# A nanobody at the helix and strand of a Nocardia NIPSNAP protein

An arginine projects from a helix of the target, a NIPSNAP family protein from Nocardia, close to a second arginine on a neighbouring strand. This note follows single replacements in a 120-residue nanobody modelled against that site. All structures and binding effects described here are computed rather than measured, however plausible they appear.

Target sequence: MITCVVEYVIDPAKIEAFEQFGRRWMELVQRHGGVHHGYFLPGEGASDKAMALFSFDSLSAYEQYRKLFGVDPDFIAADRIRDESGCVLRYDRTFMRPMLPDQD

Starting nanobody: QVQLQESGGGLVQAGGSLRLSCAASGSISNFLYRGWYRQAPGKQRELVAAIMSSGATAYANSVKGRFTISRDNAANTVYLQMNSLKPEDTAVYYCNVDLLTRGGTVRNYWGQGTQVTVSS

Residues are numbered sequentially along each chain, without an antibody numbering scheme. In the starting model, the binder's Asp98 forms salt bridges with target Arg66 on the helix and Arg93 on the strand. From CDR1, Tyr33 rests against target Arg66, and Leu32 against Leu59 and Phe95. CDR2 covers the helix around Glu63 and Lys67, while CDR3 pairs with the strand through backbone hydrogen bonds.

Each step makes a replacement in the working design, the best so far, and is judged against it.

## The arginine pair and its surroundings

In silico, D98E in CDR3 should raise affinity for the target. Glu98 keeps the salt bridges that Asp98 makes with target Arg66 and Arg93, although binder Leu32 loses touch with target Phe95. The extra methylene may let the carboxylate meet the arginines with better geometry. Glu98 enters the working design.

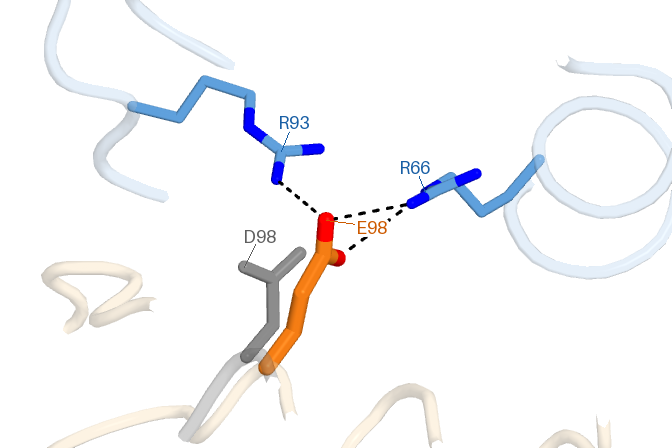
D98E beside target Arg66 and Arg93, with the old side chain in gray, the new one in orange and target residues in blue. Dashes in these pictures mark polar contacts in a single prediction; the text follows the consensus of the predictions, so the two can differ.

Here Y33E, in CDR1, sharply lowers predicted binding. Tyr33 lies against target Arg66, where an aromatic ring can support the flat, charged end of an arginine. With glutamate, no reliable complex emerges, so a complementary charge appears to be a poor substitute for the ring. Tyr33 stays.

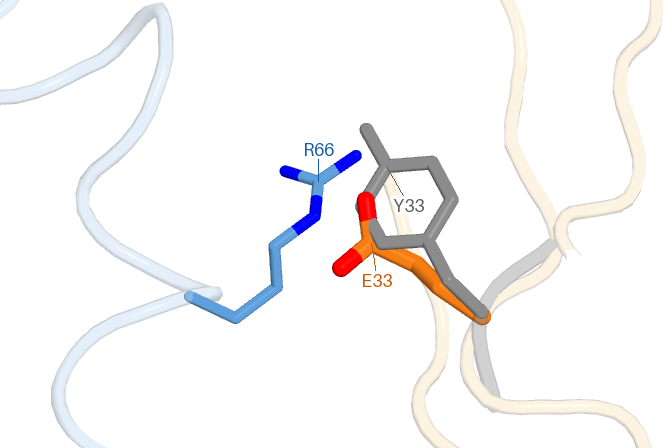
Y33E laid onto the earlier design's pose, with target Arg66.

The Y33Q variant's computed affinity also falls steeply, and its position on the target becomes uncertain. Glutamine is about the size of glutamate but neutral. This suggests that the shared problem is removal of the ring from Arg66, more than the added charge. The replacement is dropped.

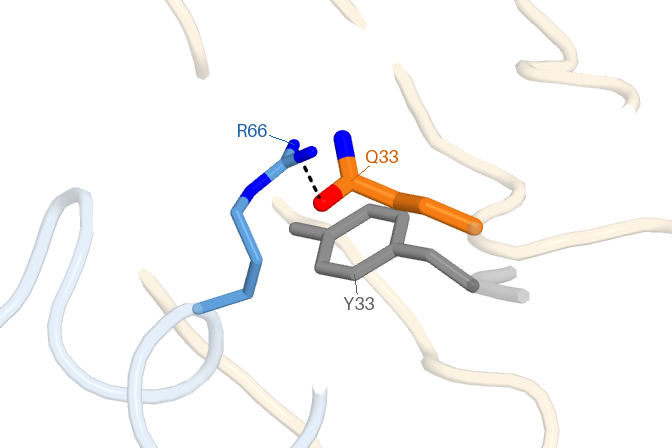
Y33Q near target Arg66.

L100V, in CDR3, leaves the nanobody a weaker binder in the prediction. Valine still touches target Phe95, as leucine does, and binder Leu32 regains its contact with that ring. However, binder Ser54 loses a backbone hydrogen bond to target Glu63. The shorter side chain may let the nanobody settle less favorably, and Leu100 is retained.

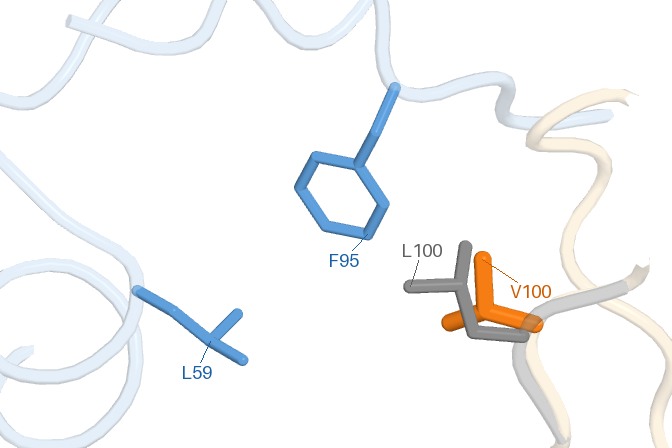
L100V with target Leu59 and Phe95.

What E98K is expected to do to binding is weaken it greatly. The salt bridges to target Arg66 and Arg93 depend on an acidic partner, and lysine brings a positive charge in its place. Lost attraction and added repulsion probably explain why no convincing arrangement is found. Glu98 stays.

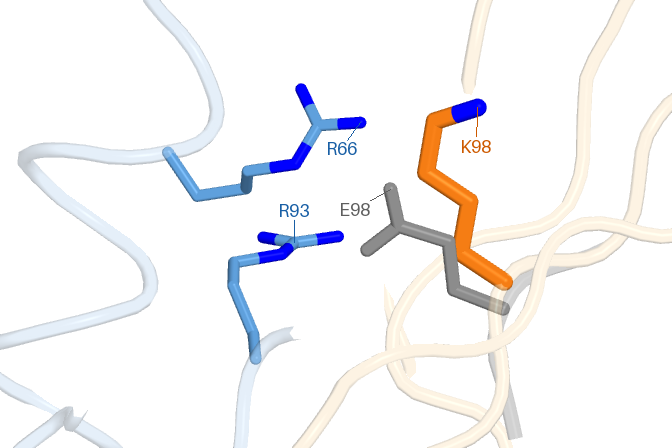
E98K laid onto the earlier design's pose, with target Arg66 and Arg93.

## CDR3 along the target strand

In terms of modelled binding, the G104R variant is impaired. Gly104 makes a backbone-to-backbone hydrogen bond with target Phe95, as paired strands do in a sheet. Arginine preserves that bond and adds no contact, so the contacts alone do not explain the decline. Gly104 is kept.

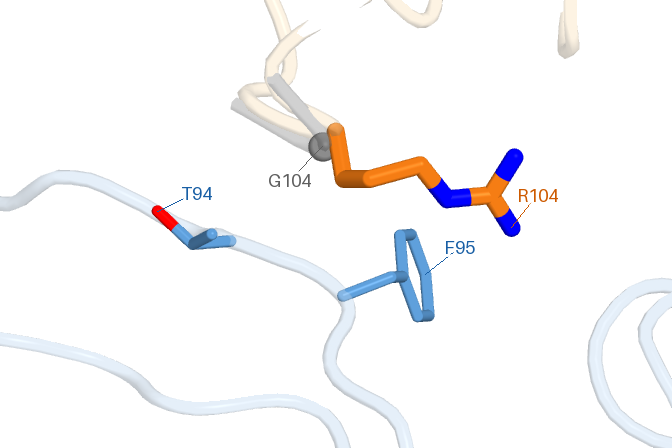
G104R beside target Thr94 and Phe95.

In silico, G104H should likewise lower affinity. The backbone bond to target Phe95 survives, and new interactions appear nearby: binder Thr105 hydrogen-bonds to target Thr94, and binder Arg107 forms a salt bridge with target Asp92. Added contacts evidently do not guarantee a better prediction, and histidine is not adopted.

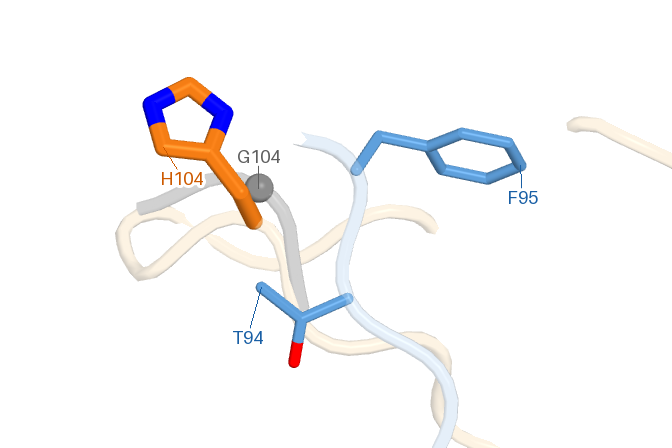
G104H beside target Thr94 and Phe95.

Here G104I reduces predicted binding too. Isoleucine keeps the bond to target Phe95 and leans on Thr94, while binder Ser54 loses its backbone bond to target Glu63. Charged, aromatic and aliphatic side chains all fare worse than glycine, which suggests that the loop benefits from glycine's backbone freedom or small size. Gly104 remains.

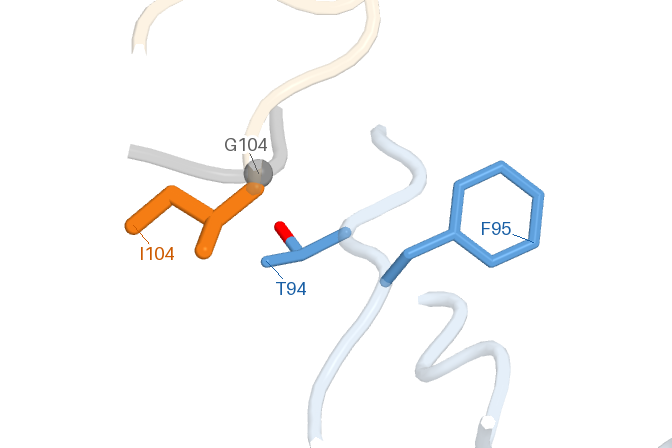
G104I beside target Thr94 and Phe95.

The L100P variant's predicted affinity drops markedly, with no dependable placement on the target. Proline removes the leucine side chain that meets target Phe95, restricts the backbone and lacks an amide hydrogen. It may therefore distort CDR3 as well as shorten its reach, which would fit the milder penalty for valine. Leu100 stays.

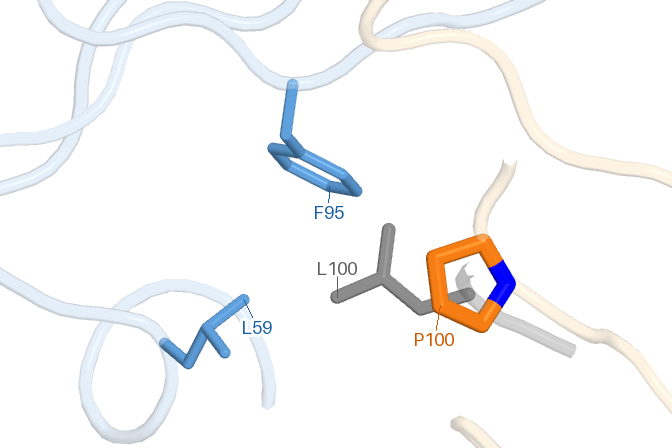
L100P laid onto the earlier design's pose, with target Leu59 and Phe95.

## Around Arg66 and Arg93

Y33F leaves the nanobody about as good a binder by computation. Phenylalanine lies against target Arg66 just as tyrosine does, and binder Leu32 again touches target Phe95. The hydroxyl thus seems dispensable as long as the ring remains. With no clear gain, the working design keeps Tyr33.

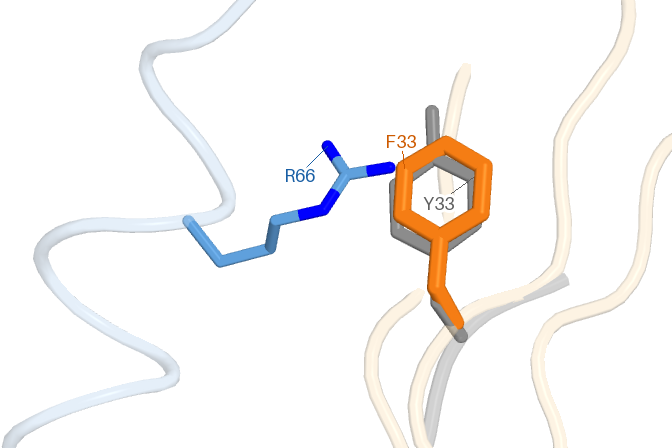
Y33F near target Arg66.

What Y33S does to predicted binding is weaken it severely. Serine offers a hydroxyl but no broad surface for target Arg66, and the complex can no longer be modelled with confidence. Together with the other variants at this position, it points to the aromatic ring as the useful part of Tyr33, which is retained.

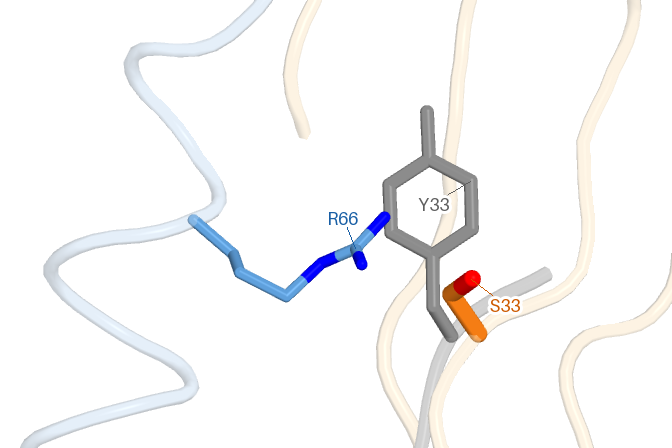
Y33S near target Arg66.

The E98W variant is heavily impaired in its expected binding. Tryptophan cannot reproduce the salt bridges to target Arg66 and Arg93, and no credible binding mode results. Aromatic rings can pair well with arginine, but this position appears to need a charge and may also lack room for an indole. Glu98 stays.

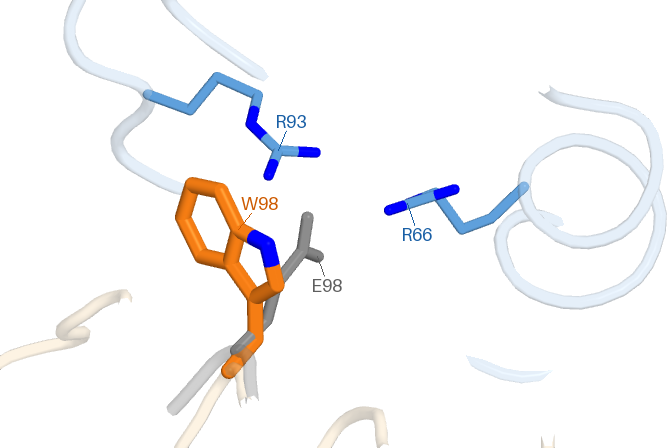
E98W laid onto the earlier design's pose, with target Arg66 and Arg93.

In silico, E98N should lower affinity substantially, and it too gives no trustworthy complex. Asparagine resembles the original aspartate in size and can accept hydrogen bonds, but it is neutral. This makes it the clearest sign that target Arg66 and Arg93 call for a negative charge at this position. The replacement is discarded.

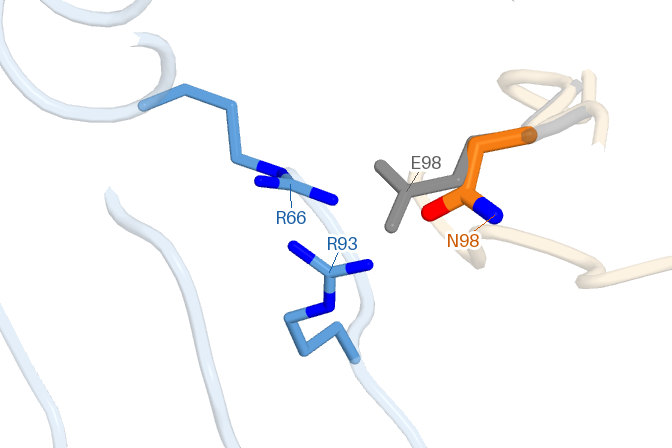
E98N laid onto the earlier design's pose, with target Arg66 and Arg93.

Here T105S, in CDR3, keeps predicted binding roughly steady. Threonine and serine both only graze target Arg93 and Thr94, so the missing methyl group probably contributes little. Thr105 remains in the working design.

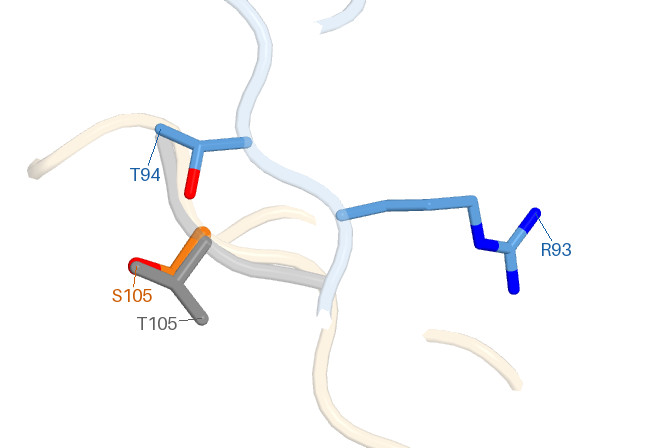
T105S beside target Arg93 and Thr94.

## The helix face and the interface rim

The A56L variant's computed affinity increases. Ala56, in CDR2, has no consistent contact with the target, whereas leucine reaches Glu63, Gln64 and Lys67 on the helix. Although these residues have polar tips, their carbon stems offer a surface that a hydrophobic side chain can cover, which plausibly explains the gain. Leu56 joins Glu98 in the working design.

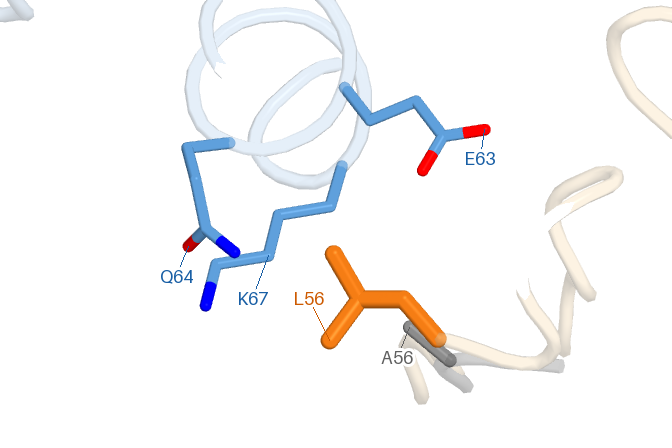
A56L with target Glu63, Gln64 and Lys67.

L32N, in CDR1, leaves the nanobody a much weaker binder in the model. In the current working design, Leu32 sits against target Phe95, while the asparagine variant finds no well-defined position. A polar amide of similar size is probably ill suited to this hydrophobic patch. Leu32 is kept.

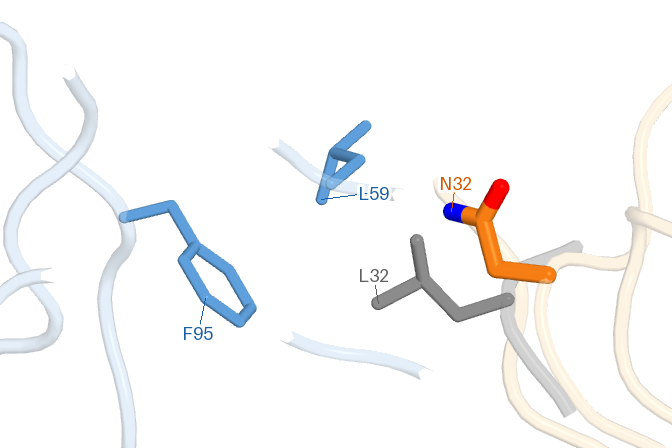
L32N laid onto the earlier design's pose, with target Leu59 and Phe95.

What L56I does to predicted binding is leave it much as it is. Isoleucine retains the contact with target Lys67 but gives up those with Glu63 and Gln64. Hydrophobic bulk against Lys67 may therefore supply most of the benefit at this position. Leu56 is carried forward.

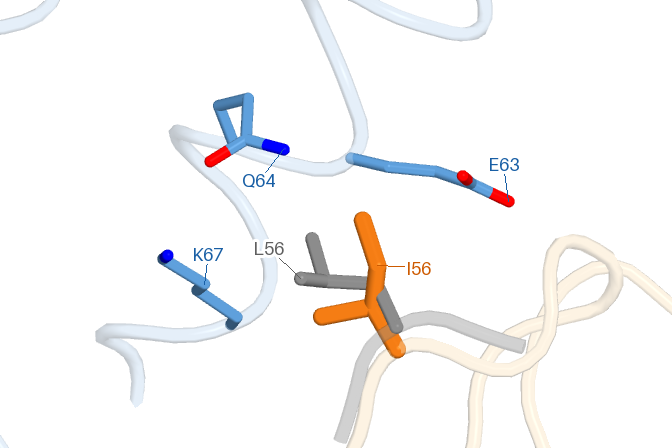
L56I with target Glu63, Gln64 and Lys67.

As for modelled binding, the S54N variant is greatly impaired. Ser54, in CDR2, hydrogen-bonds to target Glu63 through both its backbone and its side chain, whereas asparagine yields no reliable complex. An amide can also donate hydrogen bonds, but it is probably too large for this close fit. Ser54 stays.

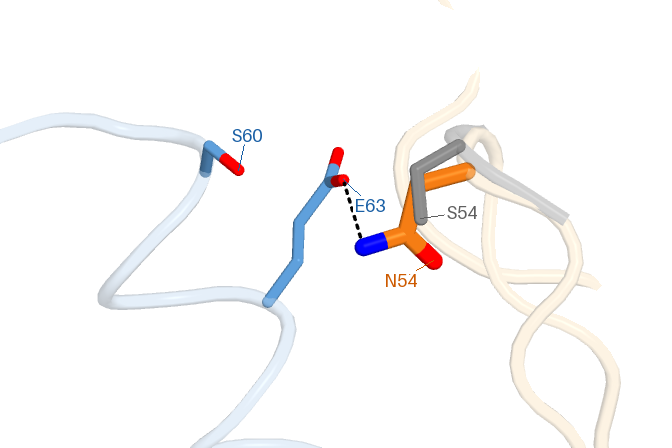
S54N with target Ser60 and Glu63.

In silico, N108E in CDR3 should raise affinity for the target. Asn108 only brushes target Arg93, and glutamate makes no lasting contact at all, so direct interactions do not account for the gain. Longer-range attraction to the target's arginines is one possibility, and an effect on the loop's shape is another. Glu108 enters the working design.

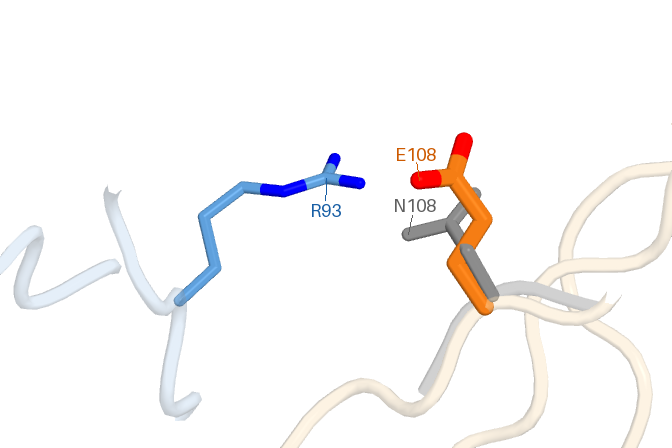
N108E near target Arg93.

## The assembled interface

The best design overall is D98E+A56L+N108E. It is predicted to bind far better than the starting nanobody, and its interface is modelled with confidence.

Final nanobody: QVQLQESGGGLVQAGGSLRLSCAASGSISNFLYRGWYRQAPGKQRELVAAIMSSGLTAYANSVKGRFTISRDNAANTVYLQMNSLKPEDTAVYYCNVELLTRGGTVREYWGQGTQVTVSS

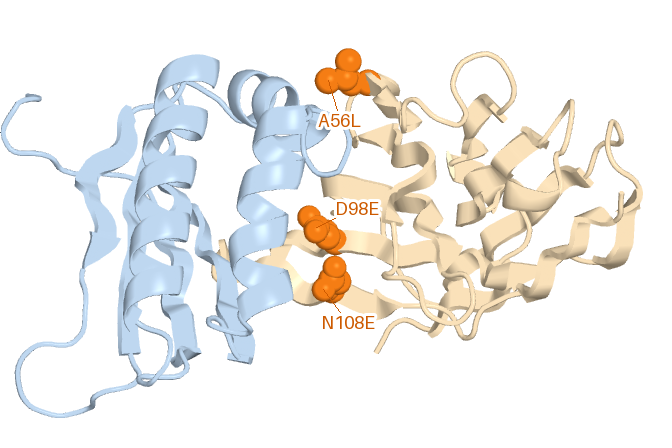
The whole final complex, with the target in pale blue, the binder in pale orange and the side chains that differ from the start as orange spheres.

The predictions favor a binder that meets the target's arginines with both a charge and a ring. Binder position 98 needs an acid to bridge Arg66 and Arg93, preferably glutamate; lysine, tryptophan and asparagine are all strongly disfavored. Position 33 needs an aromatic side chain against Arg66, with tyrosine and phenylalanine about equal and the nonaromatic polar replacements far behind.

Around target Leu59 and Phe95, the models favor leucine at binder positions 32 and 100, and argue against asparagine at the former and valine or proline at the latter. Along the strand, binder Gly104 and Val106 supply the backbone pairing, and position 104 is best left without a side chain.

On the helix, target Glu63 takes hydrogen bonds from binder Ser53 and Ser54, and the small serine at 54 is much preferred to asparagine. Leucine or isoleucine at 56 covers target Lys67 alongside binder Met52 and Ala58, although those two residues are not varied here. At the rim, the predictions accept threonine or serine at 105 and favor glutamate over asparagine at 108, even without a direct partner on the target.